Nanobody mutations against a DUF4926 domain-containing protein

The target is a DUF4926 domain-containing protein from Mycobacteriales, possibly just one domain of it. Nothing here is measured in a lab: all structures and outcomes are computed.

Target sequence: MSEQEAMFREYEVVVLARDLPAEGLTAGCIGTIVYVYGDDHTYEVEFIDADGTTIAVATVAADDIRPAIRGREPGR

Starting nanobody: QVQLVESGGGLVQAGGSLRLSCAASGSTSSSFRMGWYRQAPGKQRELVAAILRSGSTNYADSVKGRFTISRDNAKNTVYLQMNSLKPGDTAVYYCNLLLALTGGYGEYWGQGTQVTVSS

A model of the two together, with the target as the first chain:
């Protein structure tokens, strides 16, 4: 089965699927993709803490991240 | 709870400029991304520009070099400076804000402001 197109797009919100100790990041940290490398499997992600403050900008592989869960939207 | 209020839309001649503002109020302390989307009649809503709390910016290709997004963190306000406007920029422009939440994020939208560019 051939590899698909890029799994994630620029400015998509993602969650770290595993710890990245060299970067000081733990699984569950959310971030925003700021760049998609040409191989479509490598991403630059700006990770934030629970207060929305940037912790790190790290290069990660597609397998290191998953789509983030959008919380309950306002409305009925 | 977050409310977003857009302003600055209107009617302008092609080649002109407008500056949109979006003021965020409520529980905004964990905001990490604000931005602008637009929707023309019969078209899908599209990203125009976004800015992260860090200052990182992203623009749709169709507006690069003409539009500039900026943020005033003290006022919880994002701005879109729109220069060299074209009739194809005509749309309702919506402010968007993302908040950090445990294990995810919250997303909020403004009511929209109309921008009309006449030829």
């Amino acid at each position: 089965m051939s590899e698909q197109e890029a799994m994630f797009r620029e400015y998509e919100v993602v969650v770290l699927a595993r710890d990245l100790p060299a970067e000081g990041l733990t699984a569950g940290c959310i971030g925003t993709i700021v760049y998609v490398y040409g191989d479509d499997h490598t991403y630059e992600v700006e990770f934030i803490d629970a207060d929305g403050t940037t912790i790190a900008v790290a290069t990660v592989a597609a397998d290191d991240i998953r789509p983030a869960i959008r919380g309950r939207e306002p409305g009925r | 709870q977050v409310q977003l209020v857009e302003s600055g839309g209107g009617l302008v001649q092609a080649g002109g400029s407008l500056r949109l503002s979006c003021a965020a109020s409520g529980s905004t302390s964990s905001s990490f991304r604000m931005g602008w989307y637009r929707q023309a009649p019969g078209k899908q809503r599209e990203l125009v520009a976004a800015i992260l709390r860090s200052g990182s910016t992203n623009y749709a290709d169709s507006v690069k070099g003409r539009f500039t997004i900026s943020r005033d963190n003290a006022k919880n306000t994002v701005y879109l400076q729109m220069n060299s406007l074209k009739p194809g920029d005509t749309a309702v422009y919506y402010c968007n804000l993302l908040l950090a939440l445990t294990g995810g994020y919250g997303e909020y939208w403004g009511q929209g402001t109309q921008v009309t560019v006449s030829s």

Residues are numbered sequentially along each chain, without an antibody numbering scheme. The starting design meets the target with all three binding loops. In CDR1, F32 rests on the target's nonpolar strand residues V13, I30 and I48. CDR2 gathers around target Y11 and reaches the acidic E10, E46 and D51. In CDR3, Y105 lies along the target loop from A68 to G71, and E107 forms a salt bridge with target R70.

Candidate 1. The mutation is R to L at position 53, in CDR2, where arginine hydrogen-bonds to the backbone of target D51 and lies against G52. It yields a binder predicted to grip the target less firmly than the starting design. Leucine only grazes G52. Its side chain cannot donate a hydrogen bond, which probably matters beside this acidic loop.

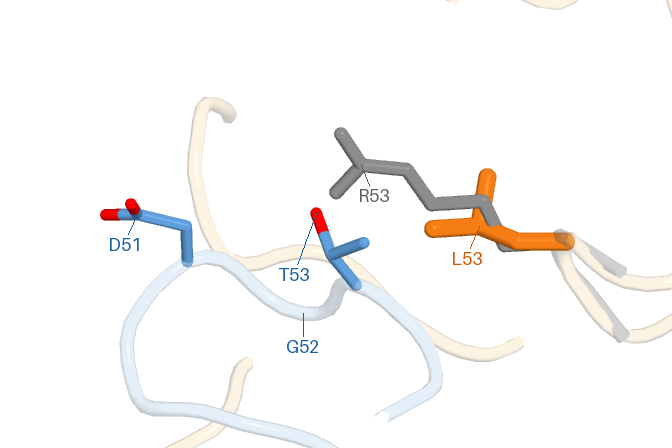
R to L at position 53 near target D51, G52 and T53, with the old side chain gray, the new one orange and target residues blue. Each close-up shows one of several predicted models, with close polar atoms joined by dashes; only those that persist from model to model count as bonds in the text.

Candidate 2. S changes to D at position 30, a CDR1 site touching target D51. In the model, this variant may well bind less tightly than the starting design. Aspartate still touches D51, so the likely cost is repulsion between two neighboring negative charges.

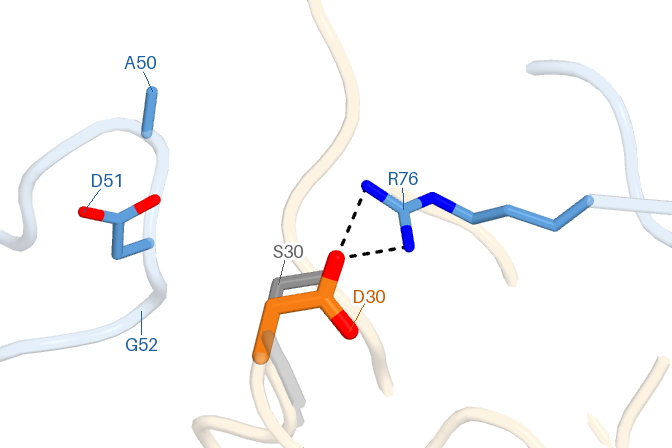
S to D at position 30, with target A50, D51 and G52.

Candidate 3. S changes to P at position 54, in CDR2, where serine hydrogen-bonds to target E46. Predicted binding deteriorates sharply, and no reliable arrangement of the complex emerges. Proline lacks the hydroxyl and restricts the backbone, so it may both remove the bond and distort the loop.

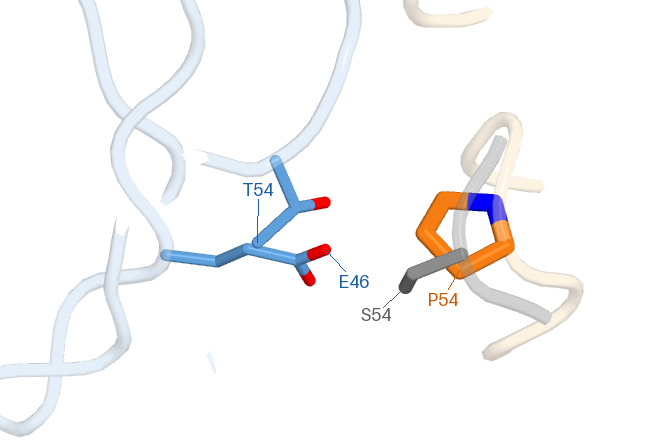
S to P at position 54, with target E46 and T54.

Candidate 4. Four mutations come together: L to M at position 52, S to G at 54, T to I at 57 and L to Y at 101. L52 sits against target Y11, T32 and E46, S54 bonds to E46, the T57 backbone bonds to Y11, and L101 skims I30 and G71. The set decreases predicted affinity.

M52 keeps target T32 and E46 but leaves Y11, G54 loses the E46 bond, I57 makes no lasting contact, and Y101 settles on G71. Binder A50 and S56 also lose their hold on Y11, though L47 gains contact with it and F32 reaches target G52. Loosening around Y11 and E46 is a plausible cause, but no single mutation can be blamed.

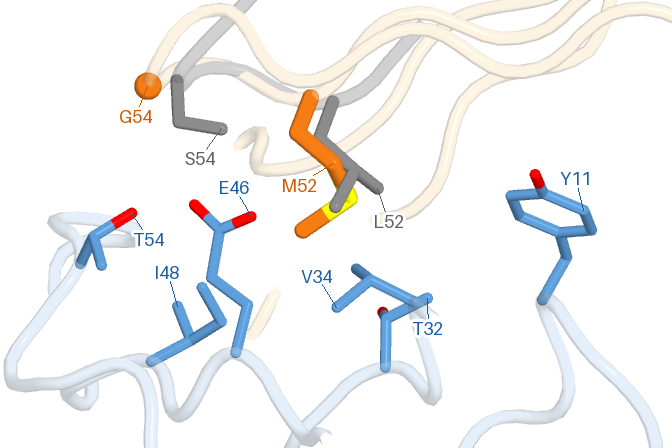
L to M at position 52 and S to G at 54, with target Y11, T32 and E46.

Candidate 5. This combines S to N at position 56, T to D at 57, L to P at 98 and L to I at 101. S56 and T57 hydrogen-bond to target Y11, while the two CDR3 leucines lightly touch V13, I30 and G71. The modelled complex is far less stable, with no dependable pose to inspect. Proline could disturb the base of CDR3, and aspartate adds negative charge facing an acidic target, but their effects cannot be separated.

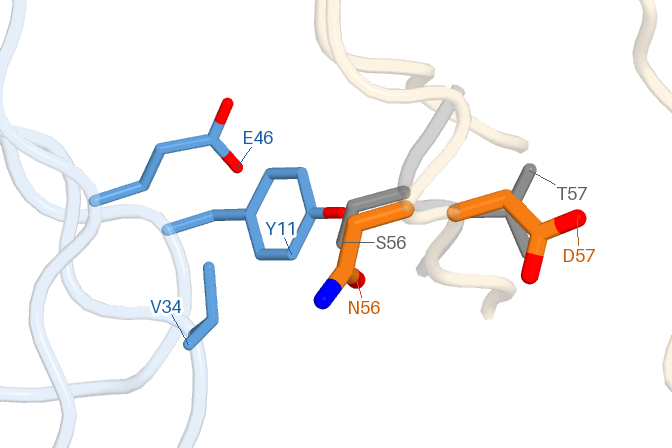
S to N at position 56 and T to D at 57, with target Y11, V34 and E46.

Candidate 6. R changes to V at position 33, in CDR1, where arginine lies against target Y11 and hydrogen-bonds to its backbone. The resulting binder is expected to hold the target less firmly. Valine touches target T32 instead, and the backbone bond from binder S56 to Y11 also disappears. A short, branched side chain probably cannot make up for the lost contacts.

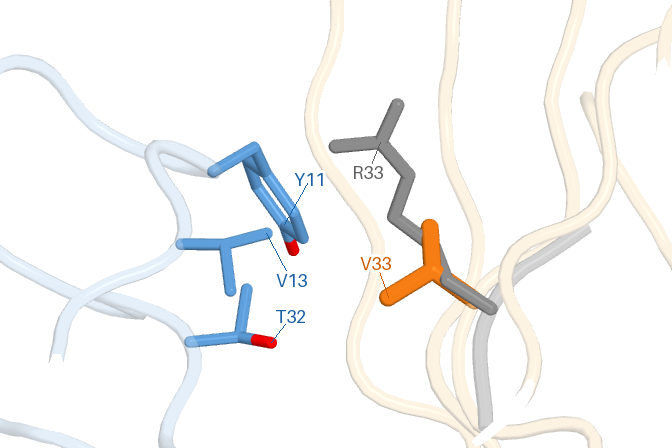
R to V at position 33, with target Y11, V13 and T32.

Candidate 7. S changes to R at position 56, in CDR2, where serine hydrogen-bonds to target Y11 through both backbone and side chain. By prediction, this variant may well bind more tightly, and it becomes the best design so far. Arginine gives up those bonds but lies against target V34 and forms a salt bridge with E46. It seems to suit the site twice over, with a long stem for the valine and a positive tip for the glutamate.

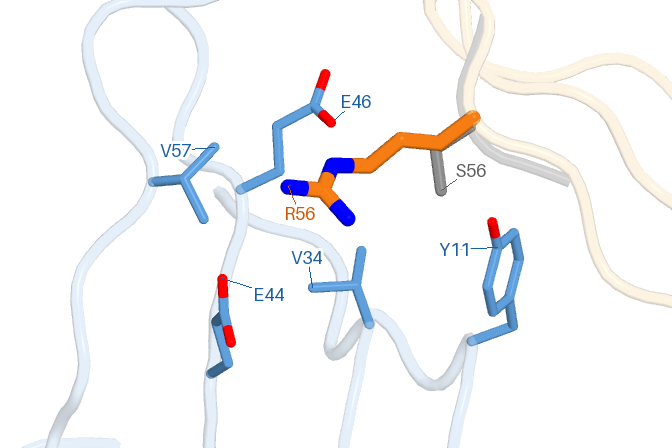
S to R at position 56, with target Y11, V34, E46 and V57.

Candidate 8. With R56 carried forward, Y changes to L at position 108, a CDR3 site with no consistent target contact. Modelled binding probably deteriorates relative to the best design so far. Leucine gains a contact with target P74, so the contacts do not explain the result. The tyrosine may help support its own loop.

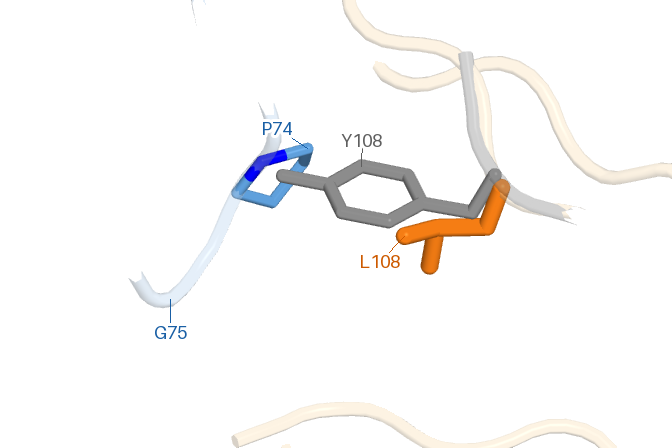
Y to L at position 108, with target P74 and G75.

Candidate 9. L changes to I at position 98, in CDR3, where leucine just reaches target V13. Predicted affinity is essentially unaltered, and the mutation is not kept. Isoleucine sits more closely on V13 and binder L101 settles on target G71, while E107 loses its packing against target R70. These small shifts may cancel out.

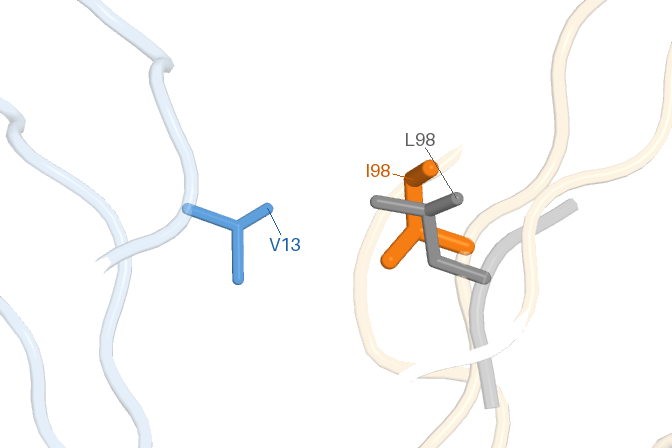
L to I at position 98, with target V13.

Candidate 10. R to L at position 53 returns, now alongside R56. The arginine at 53 again bonds to the target's D51 backbone and touches G52. The computed complex is less stable than with the best design so far. Leucine merely brushes target G52 and T53. Seeing this in two backgrounds strengthens the case for a long hydrogen-bond donor here.

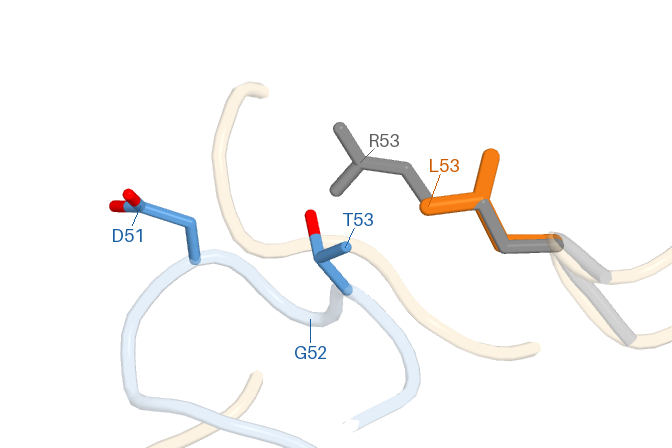
R to L at position 53, with target D51, G52 and T53.

Candidate 11. The mutations are S to K at position 54, T to D at 57, A to F at 100 and Y to L at 105. S54 and T57 bond to target E46 and Y11, and A100 skims I48, D49, A50 and G52. Y105 covers target V13 and A68 to R70, with backbone bonds to I69 and G71. This binder's predicted grip is far weaker, and no trustworthy pose results. Losing the broad tyrosine ring or crowding two small sites could each contribute, as could the added aspartate.

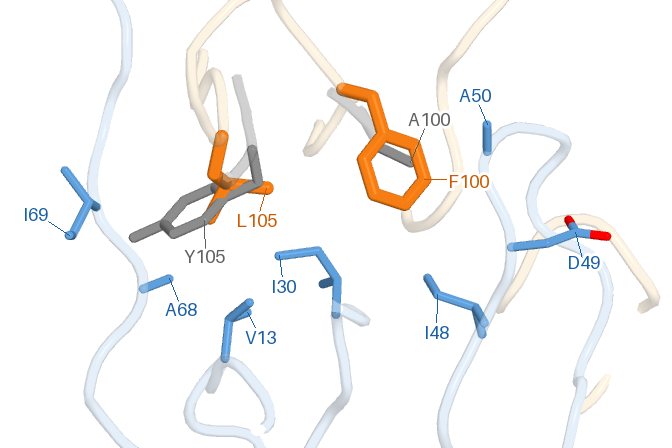
Y to L at position 105 and A to F at 100, with target V13, I48, A50, A68 and I69.

Candidate 12. N changes to G at position 58, in CDR2, where asparagine hydrogen-bonds to target E10 and touches Y11. The prediction is that this variant may well bind more tightly, making it the best design so far. Glycine loses the bond and hardly touches Y11, so contacts do not account for the gain. Extra room or backbone freedom may let neighboring residues sit better.

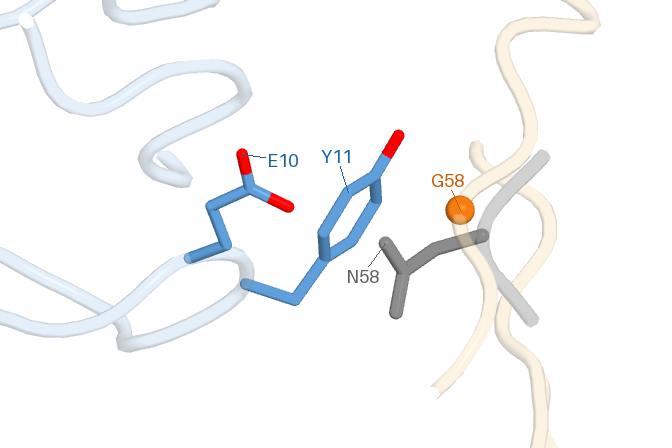
N to G at position 58, with target E10 and Y11.

Candidate 13. The design carrying R56 and G58 receives R to M at position 33, R to S at 56, G to N at 58 and G to V at 106. R33 bonds to the target's Y11 backbone, and R56 touches V34 and V57 while pairing with E46. G58 grazes Y11, and G106 has no regular contact. Computed binding probably deteriorates.

M33 touches target Y11 and T32, S56 recovers its Y11 bonds, N58 rests on Y11, and V106 reaches G71. Undoing two favorable mutations, and losing the E46 salt bridge, is the simplest explanation, leaving M33 and V106 unjudged.

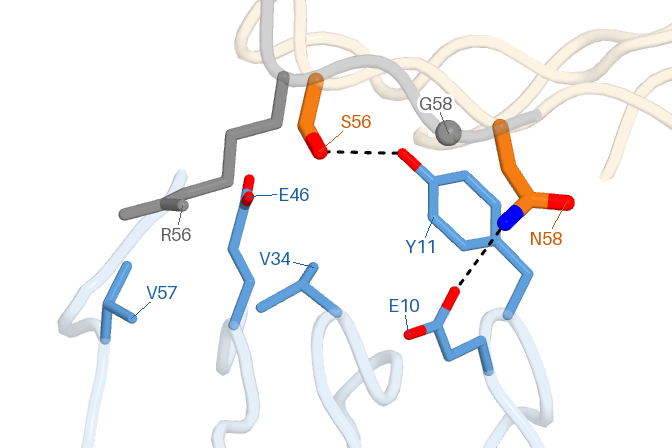
R to S at position 56 and G to N at 58, with target E10, Y11, V34 and E46.

Candidate 14. This brings L to F at position 52, G to R at 58, L to K at 101 and G to N at 104. L52 contacts target Y11, T32 and E46. The other three only skim the target, G58 at Y11, L101 at G71, and G104 at I30 and I69. Together the mutations greatly decrease predicted affinity.

F52 keeps only target T32, while R58 lies on Y11 and V34 and bonds to the V34 backbone. K101 makes only glancing contacts, and N104 touches G71. Binder L47 gains Y11, but A50 and T57 lose it, and R56 leaves target V57. The bulkier residues may push CDR2 out of place.

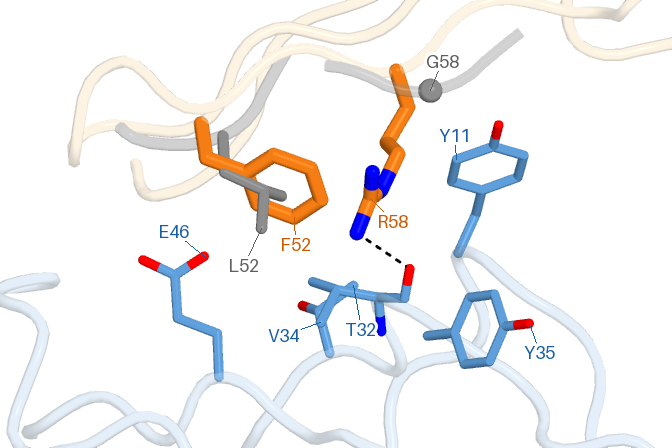
L to F at position 52 and G to R at 58, with target Y11, T32, V34 and E46.

Candidate 15. S changes to N at position 54, whose hydroxyl bonds to target E46. The modelled complex is far less stable than with the best design so far. Asparagine still bonds to E46, but binder R56 loses both its E46 salt bridge and its contact with target V57. Positions 54 and 56 share one glutamate, and serine probably fits in a way that leaves room for both.

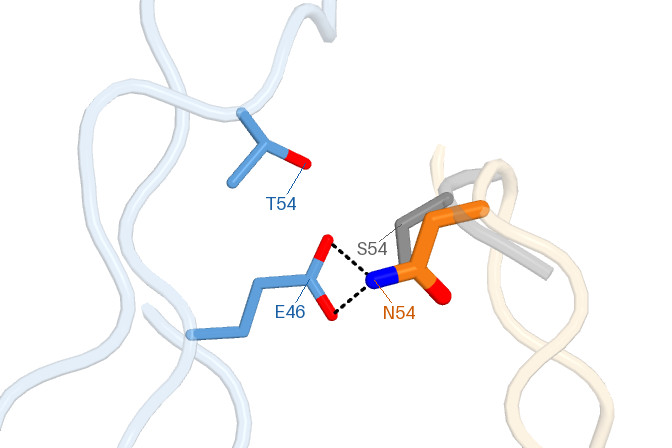
S to N at position 54, with target E46 and T54.

Candidate 16. The mutations are F to W at position 32, R to M at 33, T to F at 57 and A to V at 100. F32 rests on target V13 and I48, R33 and T57 each hydrogen-bond to Y11, and A100 skims the stretch from I48 to G52. They yield a binder predicted to grip more firmly, and all four are kept.

W32 spreads over target V13, I30, I48 and G52 and hydrogen-bonds to T32. M33 gives up the Y11 bond and touches target T32, F57 preserves the backbone bond to Y11, and V100 meets target A50. Binder R53 adds a bond to target T53. Fuller nonpolar coverage plausibly helps, and tryptophan's ring NH suits a neighboring threonine, but no mutation earns the credit alone.

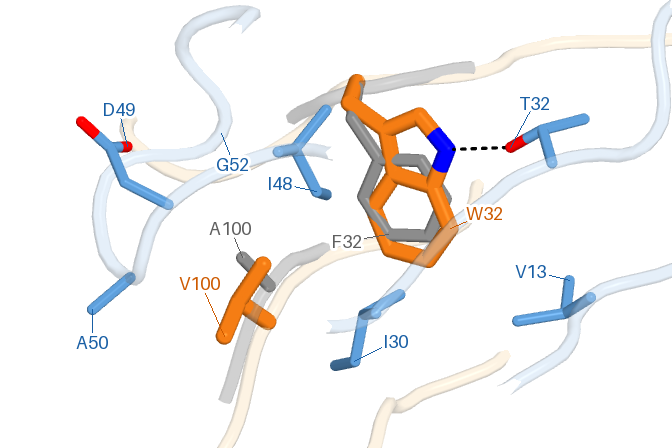
F to W at position 32 and A to V at 100, with target V13, I30, T32, I48 and A50.

Candidate 16 is the best design overall, with a confidently modelled interface and predicted binding far better than at the start. It carries W32, M33, R56, F57, G58 and V100.

Final nanobody: QVQLVESGGGLVQAGGSLRLSCAASGSTSSSWMMGWYRQAPGKQRELVAAILRSGRFGYADSVKGRFTISRDNAKNTVYLQMNSLKPGDTAVYYCNLLLVLTGGYGEYWGQGTQVTVSS

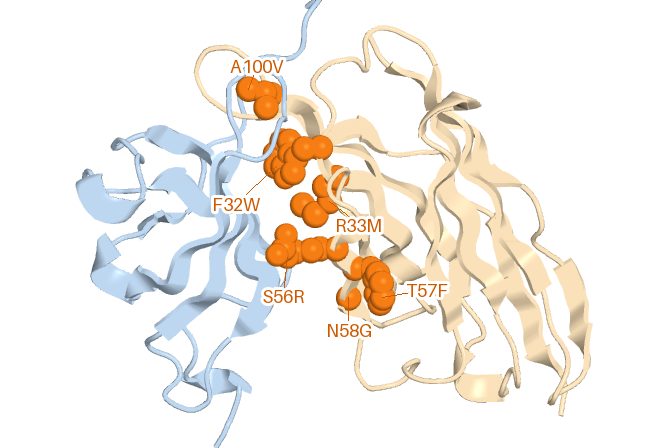
The whole final complex, with the target pale blue, the binder pale orange and side chains that differ from the start as orange spheres.

The predictions favor a binder that covers the target's nonpolar strands and offers hydrogen-bond donors and positive charge to the acidic residues around them. The clearest preferences lie in CDR2: arginine at 53 for the target's D51 loop, serine at 54 and arginine at 56 sharing target E46, and glycine at 58 beside target Y11.

Other preferences rest on combined mutations and are less certain. They include a large aromatic at 32 over target V13, I30 and I48, leucine at 52 against Y11 and T32, and modest nonpolar side chains at 33 and 100. Position 57 contributes a backbone bond to target Y11 with either threonine or phenylalanine. In CDR3, Y105 and E107 hold the target loop around R70, and tyrosine is preferred to leucine at 108.

The predictions argue against negative charge at 30 beside target D51, valine at 33, leucine at 53, and proline or asparagine at 54. Above all, they disfavor disturbing the pairing of S54 and R56 with target E46.